Biochemist: The target is the clostridial sporulation protein YabP: MEDKMGECVLSLINREKMQITGVNNVASYDEAEIVIQTVLGILVVKGAGMHITNLNLEDGNLTVDGYINKLEFSEDKGAKLRDKSKGIFSRLIR

The starting binder is a nanobody, numbered sequentially rather than by an antibody scheme: QVQLQESGGGLVQAGGSLRLSCAASERLSSILAVGWFRQAPGREREFLAQIYISTGSTYYAESVKDRTTISRDNAKNTVYLEMNNLNADDTGIYFCAAITIGLGPPGGLLLYWGQGTQVTVSS

Here is the predicted structure of the unmutated complex.
């Protein structure tokens, strides 16, 4: 309950750039899939050649560049996505 | 680029406790997660604990969760590891690590390691 409730605004420009507010955490990140924990739930972004070009977790702002195919808030699958965040170091190190 | 410096190591009596500090060169709010690891002589580096900075969510290795706490102090730009009831098997070099989000291209999760601090548990 310590996180300030705030707006989550998504701006998608030409399906090549997405700007997001209300970001609490990044649960996974590669060129094909970025999983973002937002104040409104888990956002799954799928695409190709994606990368984060601007990030401020203190303000909760994030920008993705790349070809964007799908945006999904995954409320029903939140438990599986939260489990991915538990092993972030092990997945990165092997 | 993040630089990490551990402190608080040294000689500790068996049954005692340790409190290690990991000071970051960047504000903690710019770091996604911090973890603690250790490496005993002749063994591979072992995960101990992690904390997500923005949410405070923690995760511990099962072998040490009963006696270990990871915490953060954003004002001091520092993450801590506390471990109680130490024994000789806890002797080793303790490292903190940080994951940041690399701005691209190419992007991804970026891993930075501290230099390590020696903890020696005497009987």
């Amino acid at each position: 309950m310590e996180d300030k409730m705030g707006e989550c605004v998504l701006s998608l420009i030409n399906r090549e750039k997405m700007q997001i507010t209300g970001v609490n955490n990044v649960a996974s990140y590669d060129e094909a899939e970025i999983v973002i924990q937002t104040v409104l739930g888990i956002l799954v972004v799928k695409g190709a050649g994606m990368h984060i070009t601007n990030l401020n977790l203190e303000d909760g702002n994030l920008t993705v560049d790349g070809y964007i195919n799908k945006l999904e808030f995954s409320e029903d699958k939140g438990a599986k996505l939260r489990d991915k965040s538990k092993g972030i170091f092990s997945r990165l190190i092997r | 680029q993040v630089q990490l410096q551990e402190s608080g190591g040294g000689l500790v009596q068996a049954g005692g406790s340790l409190r290690l500090s990991c000071a970051a060169s960047e504000r903690l709010s710019s770091i996604l997660a911090v973890g603690w690891f250790r490496q005993a002589p002749g063994r591979e580096r072992e995960f101990l604990a992690q904390i997500y900075i923005s949410t405070g969510s923690t995760y511990y290795a099962e072998s040490v969760k009963d006696r270990t706490t990871i915490s953060r102090d954003n004002a001091k730009n520092t993450v801590y590891l506390e471990m109680n009831n130490l024994n000789a098997d806890d002797t080793g070099i303790y490292f903190c690590a940080a994951i940041t989000i690399g701005l691209g291209p190419p992007g991804g999760l970026l891993l930075y390691w501290g230099q390590g601090t020696q903890v020696t548990v005497s009987s």

Where do they meet?

Structural biologist: Nothing here is measured; structures and binding effects are all computational predictions. The binder's CDR3 lies against the target's strands, around Y29 and H51 to L55. CDR2 meets target N24, N25 and S85, and CDR1 reaches target E58. Target I88, F89, L92 and I93 offer a hydrophobic surface to the loops and framework. Each mutant is compared with its parent, the best design so far.

Biochemist: Is the I101L, P105G mutant worse at binding than the parent?

Structural biologist: Yes, it is predicted to be worse. In the parent's CDR3, I101 nestles among target V26, Y29, I52 and L55, and P105 rests on target H51. The mutant has no reliable pose. Leucine branches differently and glycine frees a backbone that proline restrains, so either could unsettle the loop.

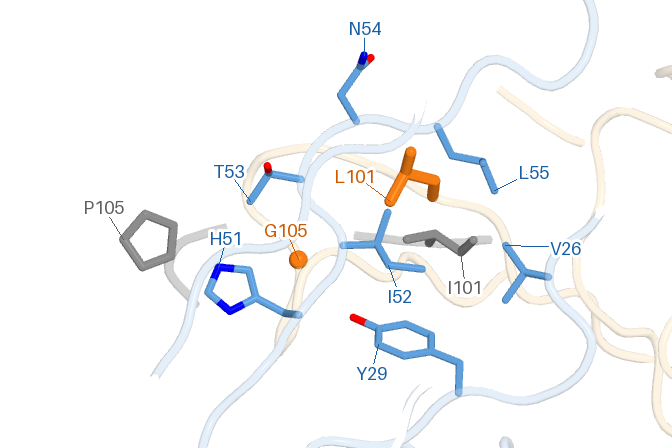
Binder mutations I101L and P105G near target V26, Y29, H51, I52 and L55, with old side chains gray, new ones orange and target residues blue. In every panel, a dashed line is a polar contact in that particular model; the discussion ignores those that don't recur across predictions.

Biochemist: Is the R27H mutant a stronger binder?

Structural biologist: No, it is expected to bind about as well. R27 in CDR1 forms a salt bridge with target E58, which the shorter, mostly neutral histidine only grazes. That bridge seems to contribute little, and the parent stays.

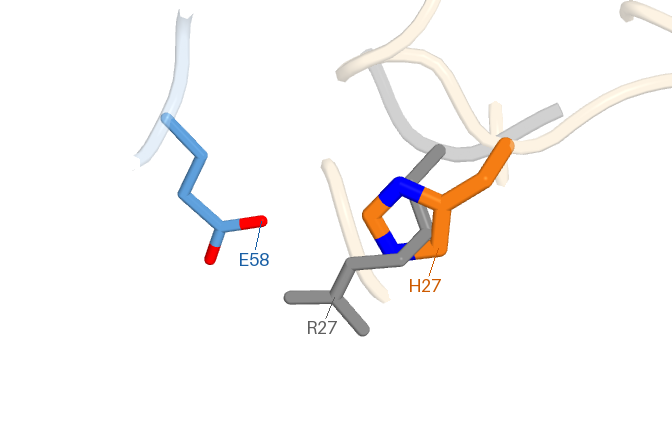
Binder mutation R27H beside target E58.

Biochemist: Which better describes the Y52H mutant, stronger or weaker?

Structural biologist: Neither; it is computed to bind equivalently. Like the tyrosine, histidine at this CDR2 position lies against target N25, S85 and I88 and hydrogen bonds to the S85 backbone. It adds a bond to N25, but with no evident benefit, so tyrosine stays.

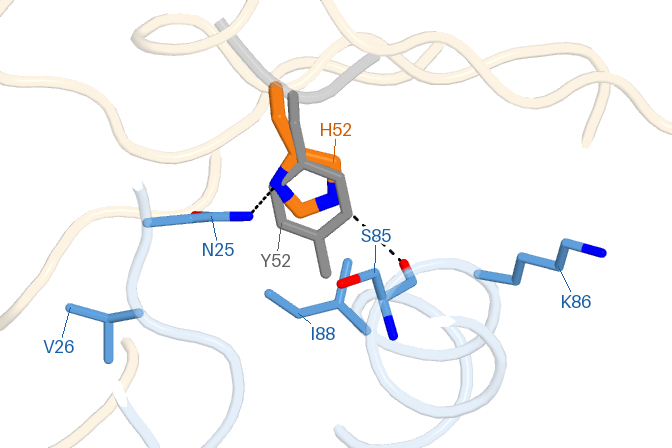
Binder mutation Y52H with target N25, S85 and I88.

Biochemist: Describe how the S29V, V34L mutant binds.

Structural biologist: In the model, it binds much as the parent does. Both positions are in CDR1. Valine at 29 still touches target E58 but lacks serine's hydroxyl for the hydrogen bond, and either residue at 34 only brushes target F89. Again a polar link to E58 looks dispensable. Neither mutation is kept.

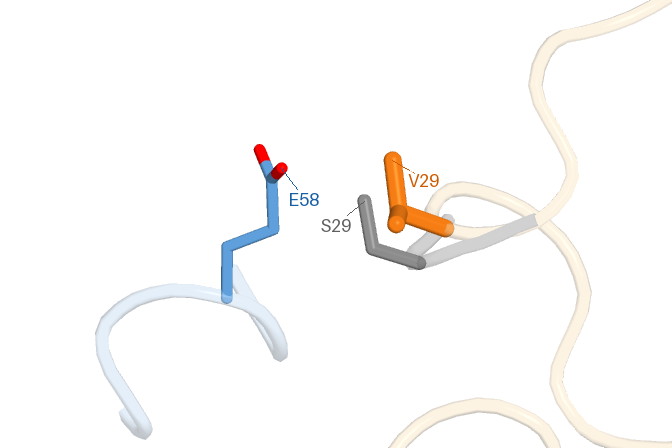
Binder mutation S29V beside target E58.

Biochemist: How do L32V and P105G alter recognition of the target?

Structural biologist: Predicted recognition worsens, and the pose becomes uncertain. L32 in CDR1 only skims target N25, V26, L57 and I88, and valine is shorter still. Glycine again removes the proline ring from target H51. That shared mutation is a suspect, though it has not appeared alone.

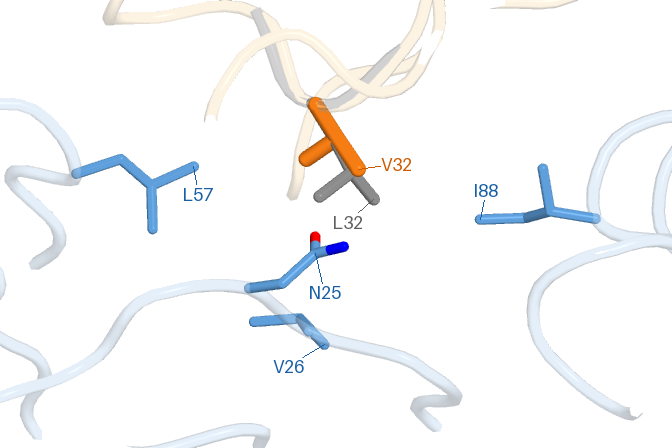
Binder mutation L32V, laid onto the parent's pose, with target N25, V26, L57 and I88.

Biochemist: Is the L32H, L103S, P105G, G108A mutant worse than the parent?

Structural biologist: Yes, the prediction is worse, with no trustworthy pose. Besides changing L32 and P105, it shrinks binder L103, which covers target I52 and T53, and adds a methyl to binder G108, whose backbone bonds to target Y29. CDR3 may lose both packing and shape, but the effects cannot be separated.

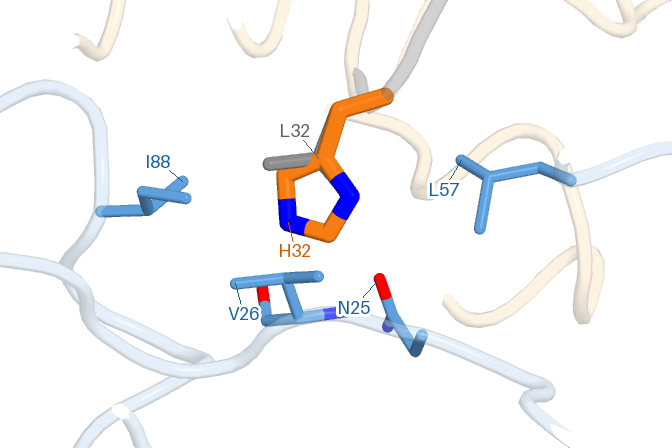
Binder mutation L32H, laid onto the parent's pose, with target N25, V26, L57 and I88.

Biochemist: Is the L32K, G102D mutant a stronger binder?

Structural biologist: No, it should bind about as well. Lysine reaches further than leucine, bonding to the target's V26 backbone and leaning on target I88. Aspartate in CDR3 keeps glycine's backbone bond to target Y29. Elsewhere, binder Q50 shifts its bond from target S85 to I88, and binder A33 leaves target F89. Gains and losses may cancel, and the parent stands.

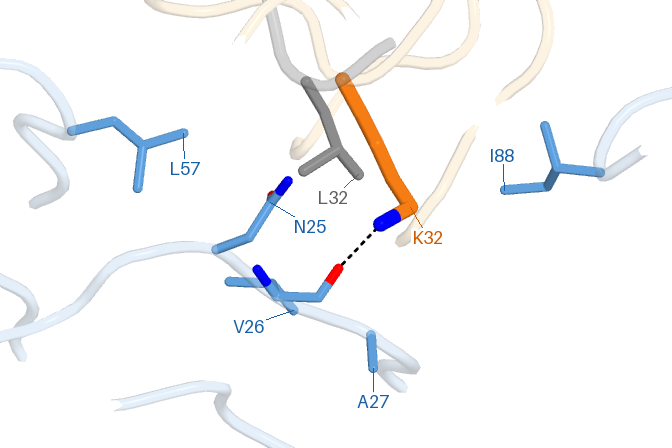
Binder mutation L32K with target N25, V26, L57 and I88.

Biochemist: Is L32F, I101L, G102D, P106R better described as stronger or weaker?

Structural biologist: Weaker, by prediction, and it cannot be placed with confidence. Binder P106 has no lasting target contact but may stiffen CDR3. Phenylalanine adds bulk at 32, and I101L again reshapes the side chain facing target V26, Y29, I52 and L55. G102D is tolerated alongside L32K, which makes it a less obvious cause.

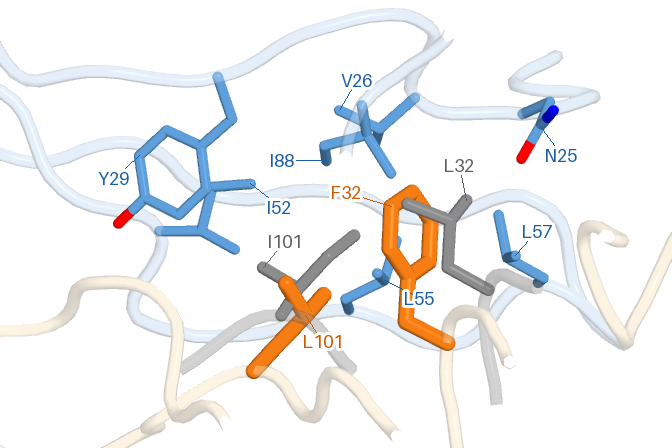
Binder mutations I101L and L32F with target V26, Y29, I52, L55 and I88.

Biochemist: Describe how the A33Y, G108F mutant binds.

Structural biologist: It is predicted to bind far more weakly, without a dependable pose. A33 in CDR1 sits against target F89, while binder G108 brings its backbone up to target Y29. Both are tiny residues close to the target, so there may be no room for an aromatic ring at one or both.

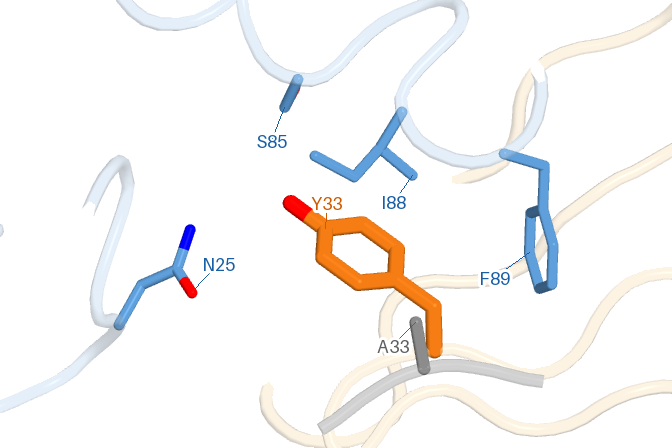
Binder mutation A33Y near target I88 and F89.

Biochemist: How do G35Y and A98V alter recognition?

Structural biologist: Computed recognition worsens greatly, and no convincing pose emerges. G35 in CDR1 and A98 in CDR3 make only glancing contact with target F89. That need not mean spare room: larger side chains could crowd F89 or disturb the nanobody's own packing.

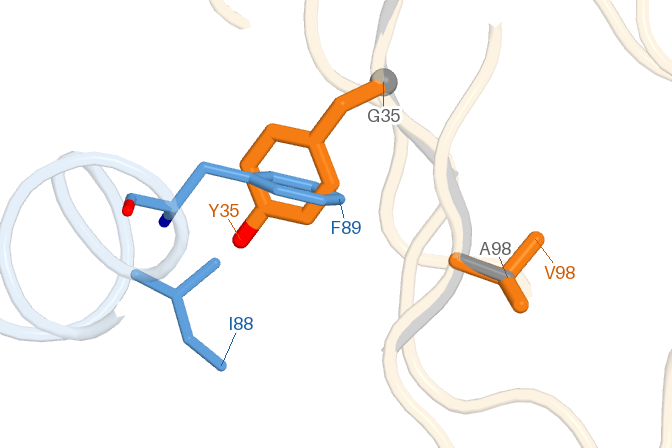
Binder mutations G35Y and A98V, laid onto the parent's pose, with target I88 and F89.

Biochemist: Is the L111Y mutant worse at binding?

Structural biologist: No, it is predicted to be better, and becomes the parent. Leucine at this CDR3 position touches target F89, L92 and I93, whereas tyrosine touches only L92, so its own contacts do not explain the gain. Binder Q50 and Y52 release the target's S85 backbone, and Q50 bonds to the backbone of target I88 and F89 instead. The larger ring may seat that segment differently.

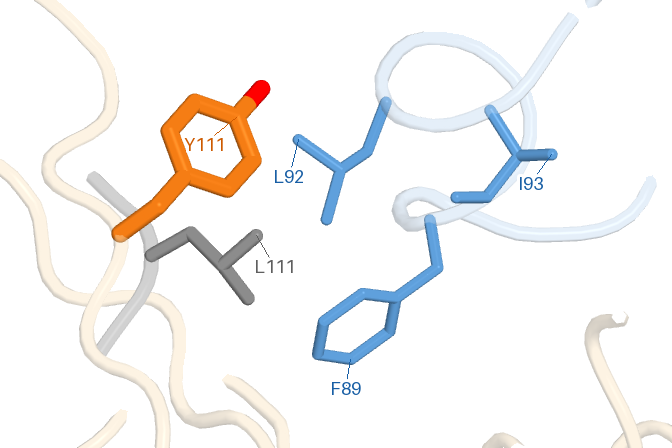
Binder mutation L111Y with target F89, L92 and I93.

Biochemist: Is the Y52A, L109I mutant a stronger binder?

Structural biologist: No, it is modelled as weaker. Binder Y52 now lies against target N25 and I88 and bonds to the backbone of target A27 and I88; alanine only brushes N25. In CDR3, isoleucine at 109 keeps target Y29 but trades I88 for L92. Binder L32 also loses I88, so the cost may come from uncovering that hydrophobic side chain.

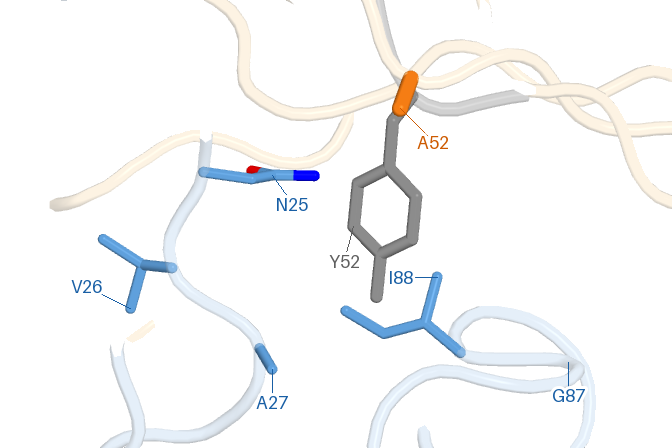
Binder mutation Y52A with target N25, A27 and I88.

Biochemist: Which fits L32Y, Y52H, G102D, Y111L, stronger or weaker?

Structural biologist: Much weaker in the prediction, with no secure pose. It undoes the helpful tyrosine on target L92 and enlarges binder L32, now set against target V26 and I88. Y52H and G102D are tolerated in the starting background, so I suspect the reversion or crowding at 32, though the combination could matter too.

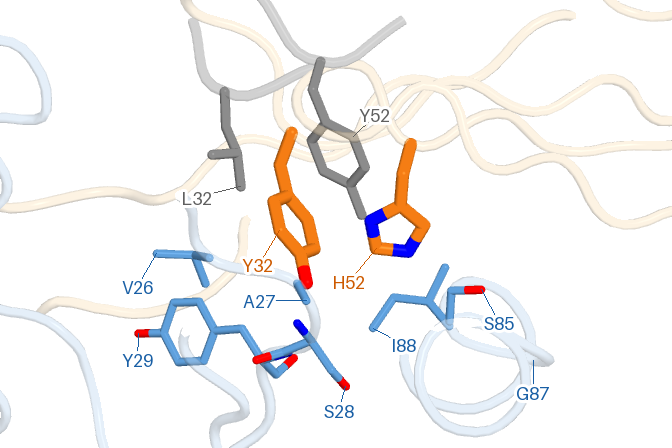
Binder mutations L32Y and Y52H with target V26, A27 and I88.

Biochemist: Describe how the S54R, Y59R, A97V, G107R mutant binds.

Structural biologist: It is expected to bind more tightly, and all four mutations carry forward. In CDR2, serine 54 bonds to the target's N24 backbone and touches target L57; arginine lies along both and bonds to N24 and the L57 backbone. R59 settles against target K86 and G87, which tyrosine hardly reaches. In CDR3, V97 offers target F89 more hydrocarbon than alanine, and R107 rests on target H51, which glycine only grazes. Longer reach may help, but no mutation can take the credit alone.

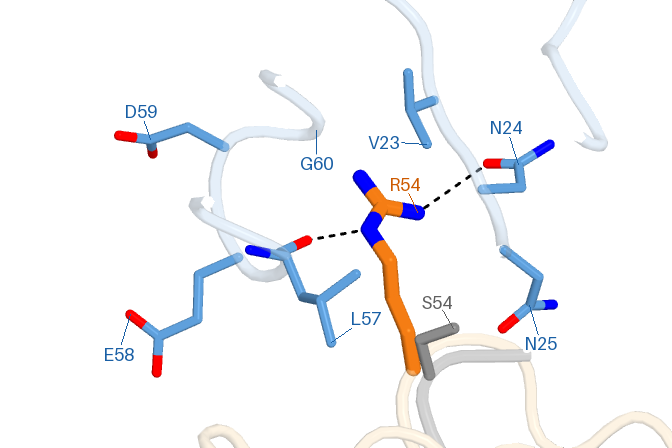
Binder mutation S54R with target N24, N25, L57 and E58.

Biochemist: How do L32I and T55V alter recognition?

Structural biologist: Predicted recognition improves, making this the parent. Isoleucine at 32 keeps target I88 but gives up leucine's contacts with target V26 and L57. Valine at 55 in CDR2 replaces threonine's hydrogen bond to target N25 with nonpolar contact, and still touches target N24. Meanwhile binder Y52 gains backbone bonds to target A27 and I88, and binder S29 leaves target E58. The pair may help by seating Y52 better.

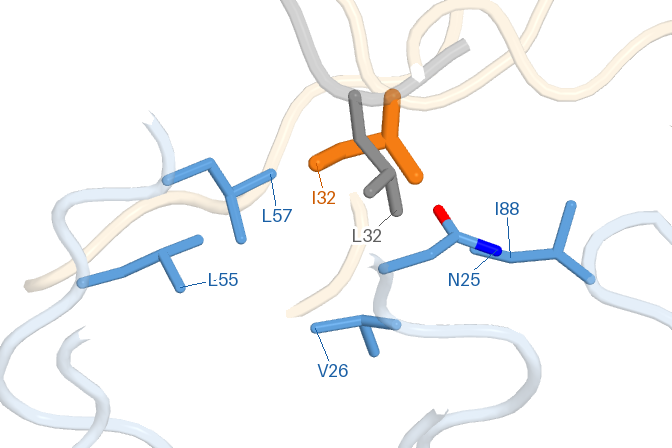
Binder mutation L32I with target V26, L57 and I88.

Biochemist: Is the R107F, L109F mutant worse at binding?

Structural biologist: Yes, it is computed to be worse. Phenylalanine at 107 still touches target H51 but cannot make arginine's hydrogen bond to it. At 109 the ring keeps target Y29 and I88 and spreads onto target V26, A27 and S28. Binder Y52 loses its bonds to A27 and I88, so the wider contact may come at the expense of a more useful neighbour.

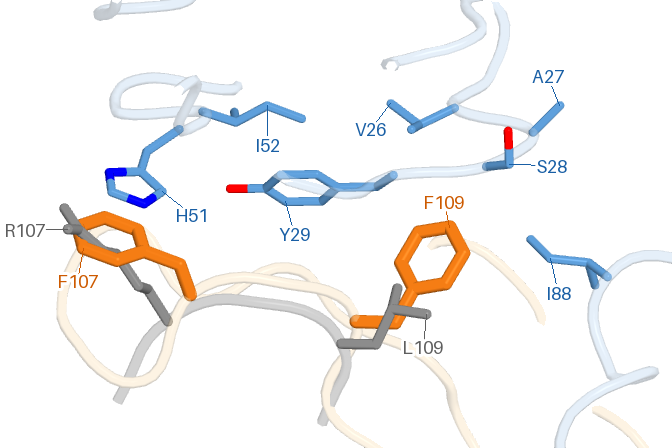
Binder mutations L109F and R107F with target V26, A27, S28, Y29, H51 and I88.

Biochemist: Is the I32R, Y52T, I99L, L103N mutant a stronger binder?

Structural biologist: No, it is predicted to be far weaker, and its placement is unreliable. Binder I32, Y52 and I99 all contact target I88, with I99 also on target F89. They become charged, shorter and differently branched, respectively, while L103N makes the contact with target I52, T53 and N54 polar. Lost hydrophobic fit is a plausible cause.

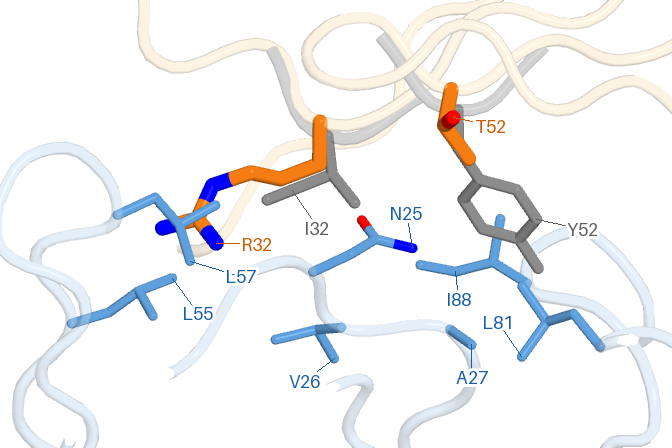
Binder mutations Y52T and I32R, laid onto the parent's pose, with target N25, A27 and I88.

Biochemist: Which better describes Y52W, S57T, G108Q, L109F, stronger or weaker?

Structural biologist: Far weaker, according to the model, with no clear pose. Tryptophan is bulkier than binder Y52 and lacks its hydroxyl, while L109F again enlarges a neighbour of target Y29 and I88. Binder S57 and G108 only skim target L81 and Y29, respectively, and both grow too. Crowding is possible, but I cannot assign it to one mutation.

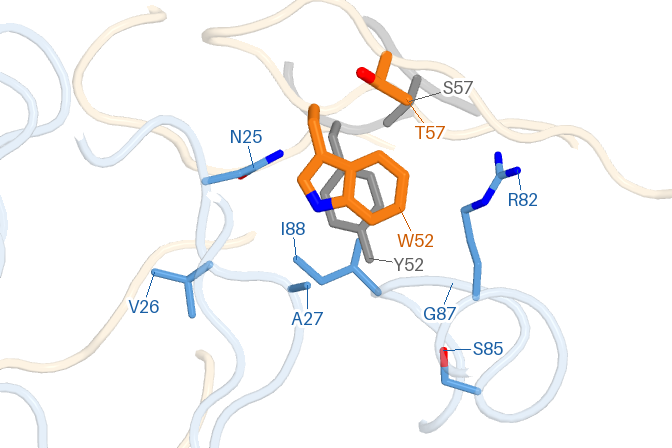
Binder mutations Y52W and S57T with target N25, A27, R82 and I88.

Biochemist: Which design is best overall?

Structural biologist: The one carrying L32I, S54R, T55V, Y59R, A97V, G107R and L111Y. It has a confidently modelled interface and is predicted to bind far better than the start. Its sequence is: QVQLQESGGGLVQAGGSLRLSCAASERLSSIIAVGWFRQAPGREREFLAQIYIRVGSTRYAESVKDRTTISRDNAKNTVYLEMNNLNADDTGIYFCVAITIGLGPPRGLLYYWGQGTQVTVSS

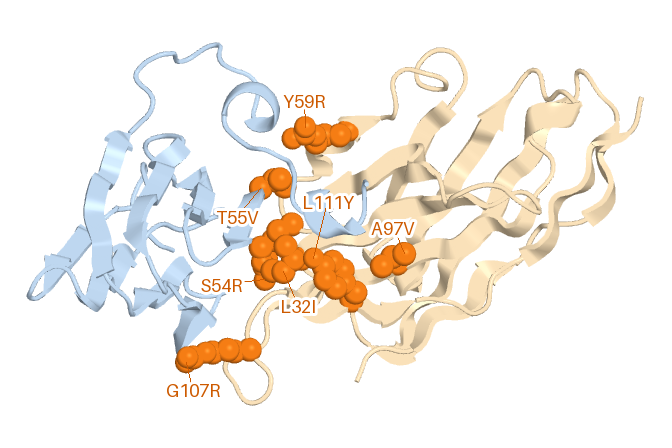
The whole final complex, with the target pale blue, the binder pale orange and side chains that differ from the start as orange spheres.

Biochemist: What does this target want from a binder?

Structural biologist: The predictions favor a close hydrophobic fit around target I88, F89 and L92. The binder supplies it with aliphatic I32, V97, I99 and L109, small A33, and aromatic F37, Y111 and W113. Binder Y52 links target A27 and I88 through their backbones, a job for a ring that can hydrogen bond. Along the target's strands, binder I101 and L103 provide branched hydrocarbon around I52, and binder V55 covers N24 and N25.

Around that core, the favored design has long polar side chains: binder R107 bonds to target H51, binder R54 lies against target L57 and E58, and binder R59 meets target R82. CDR1's polar links to E58 appear optional.

The predictions disfavor mutants that put aromatic rings at binder 32, 33, 35 or 109, enlarge G108, cut back Y52 to a small residue, or replace I101 or P105. Each of those changes comes with other mutations, so they are cautions rather than individual verdicts.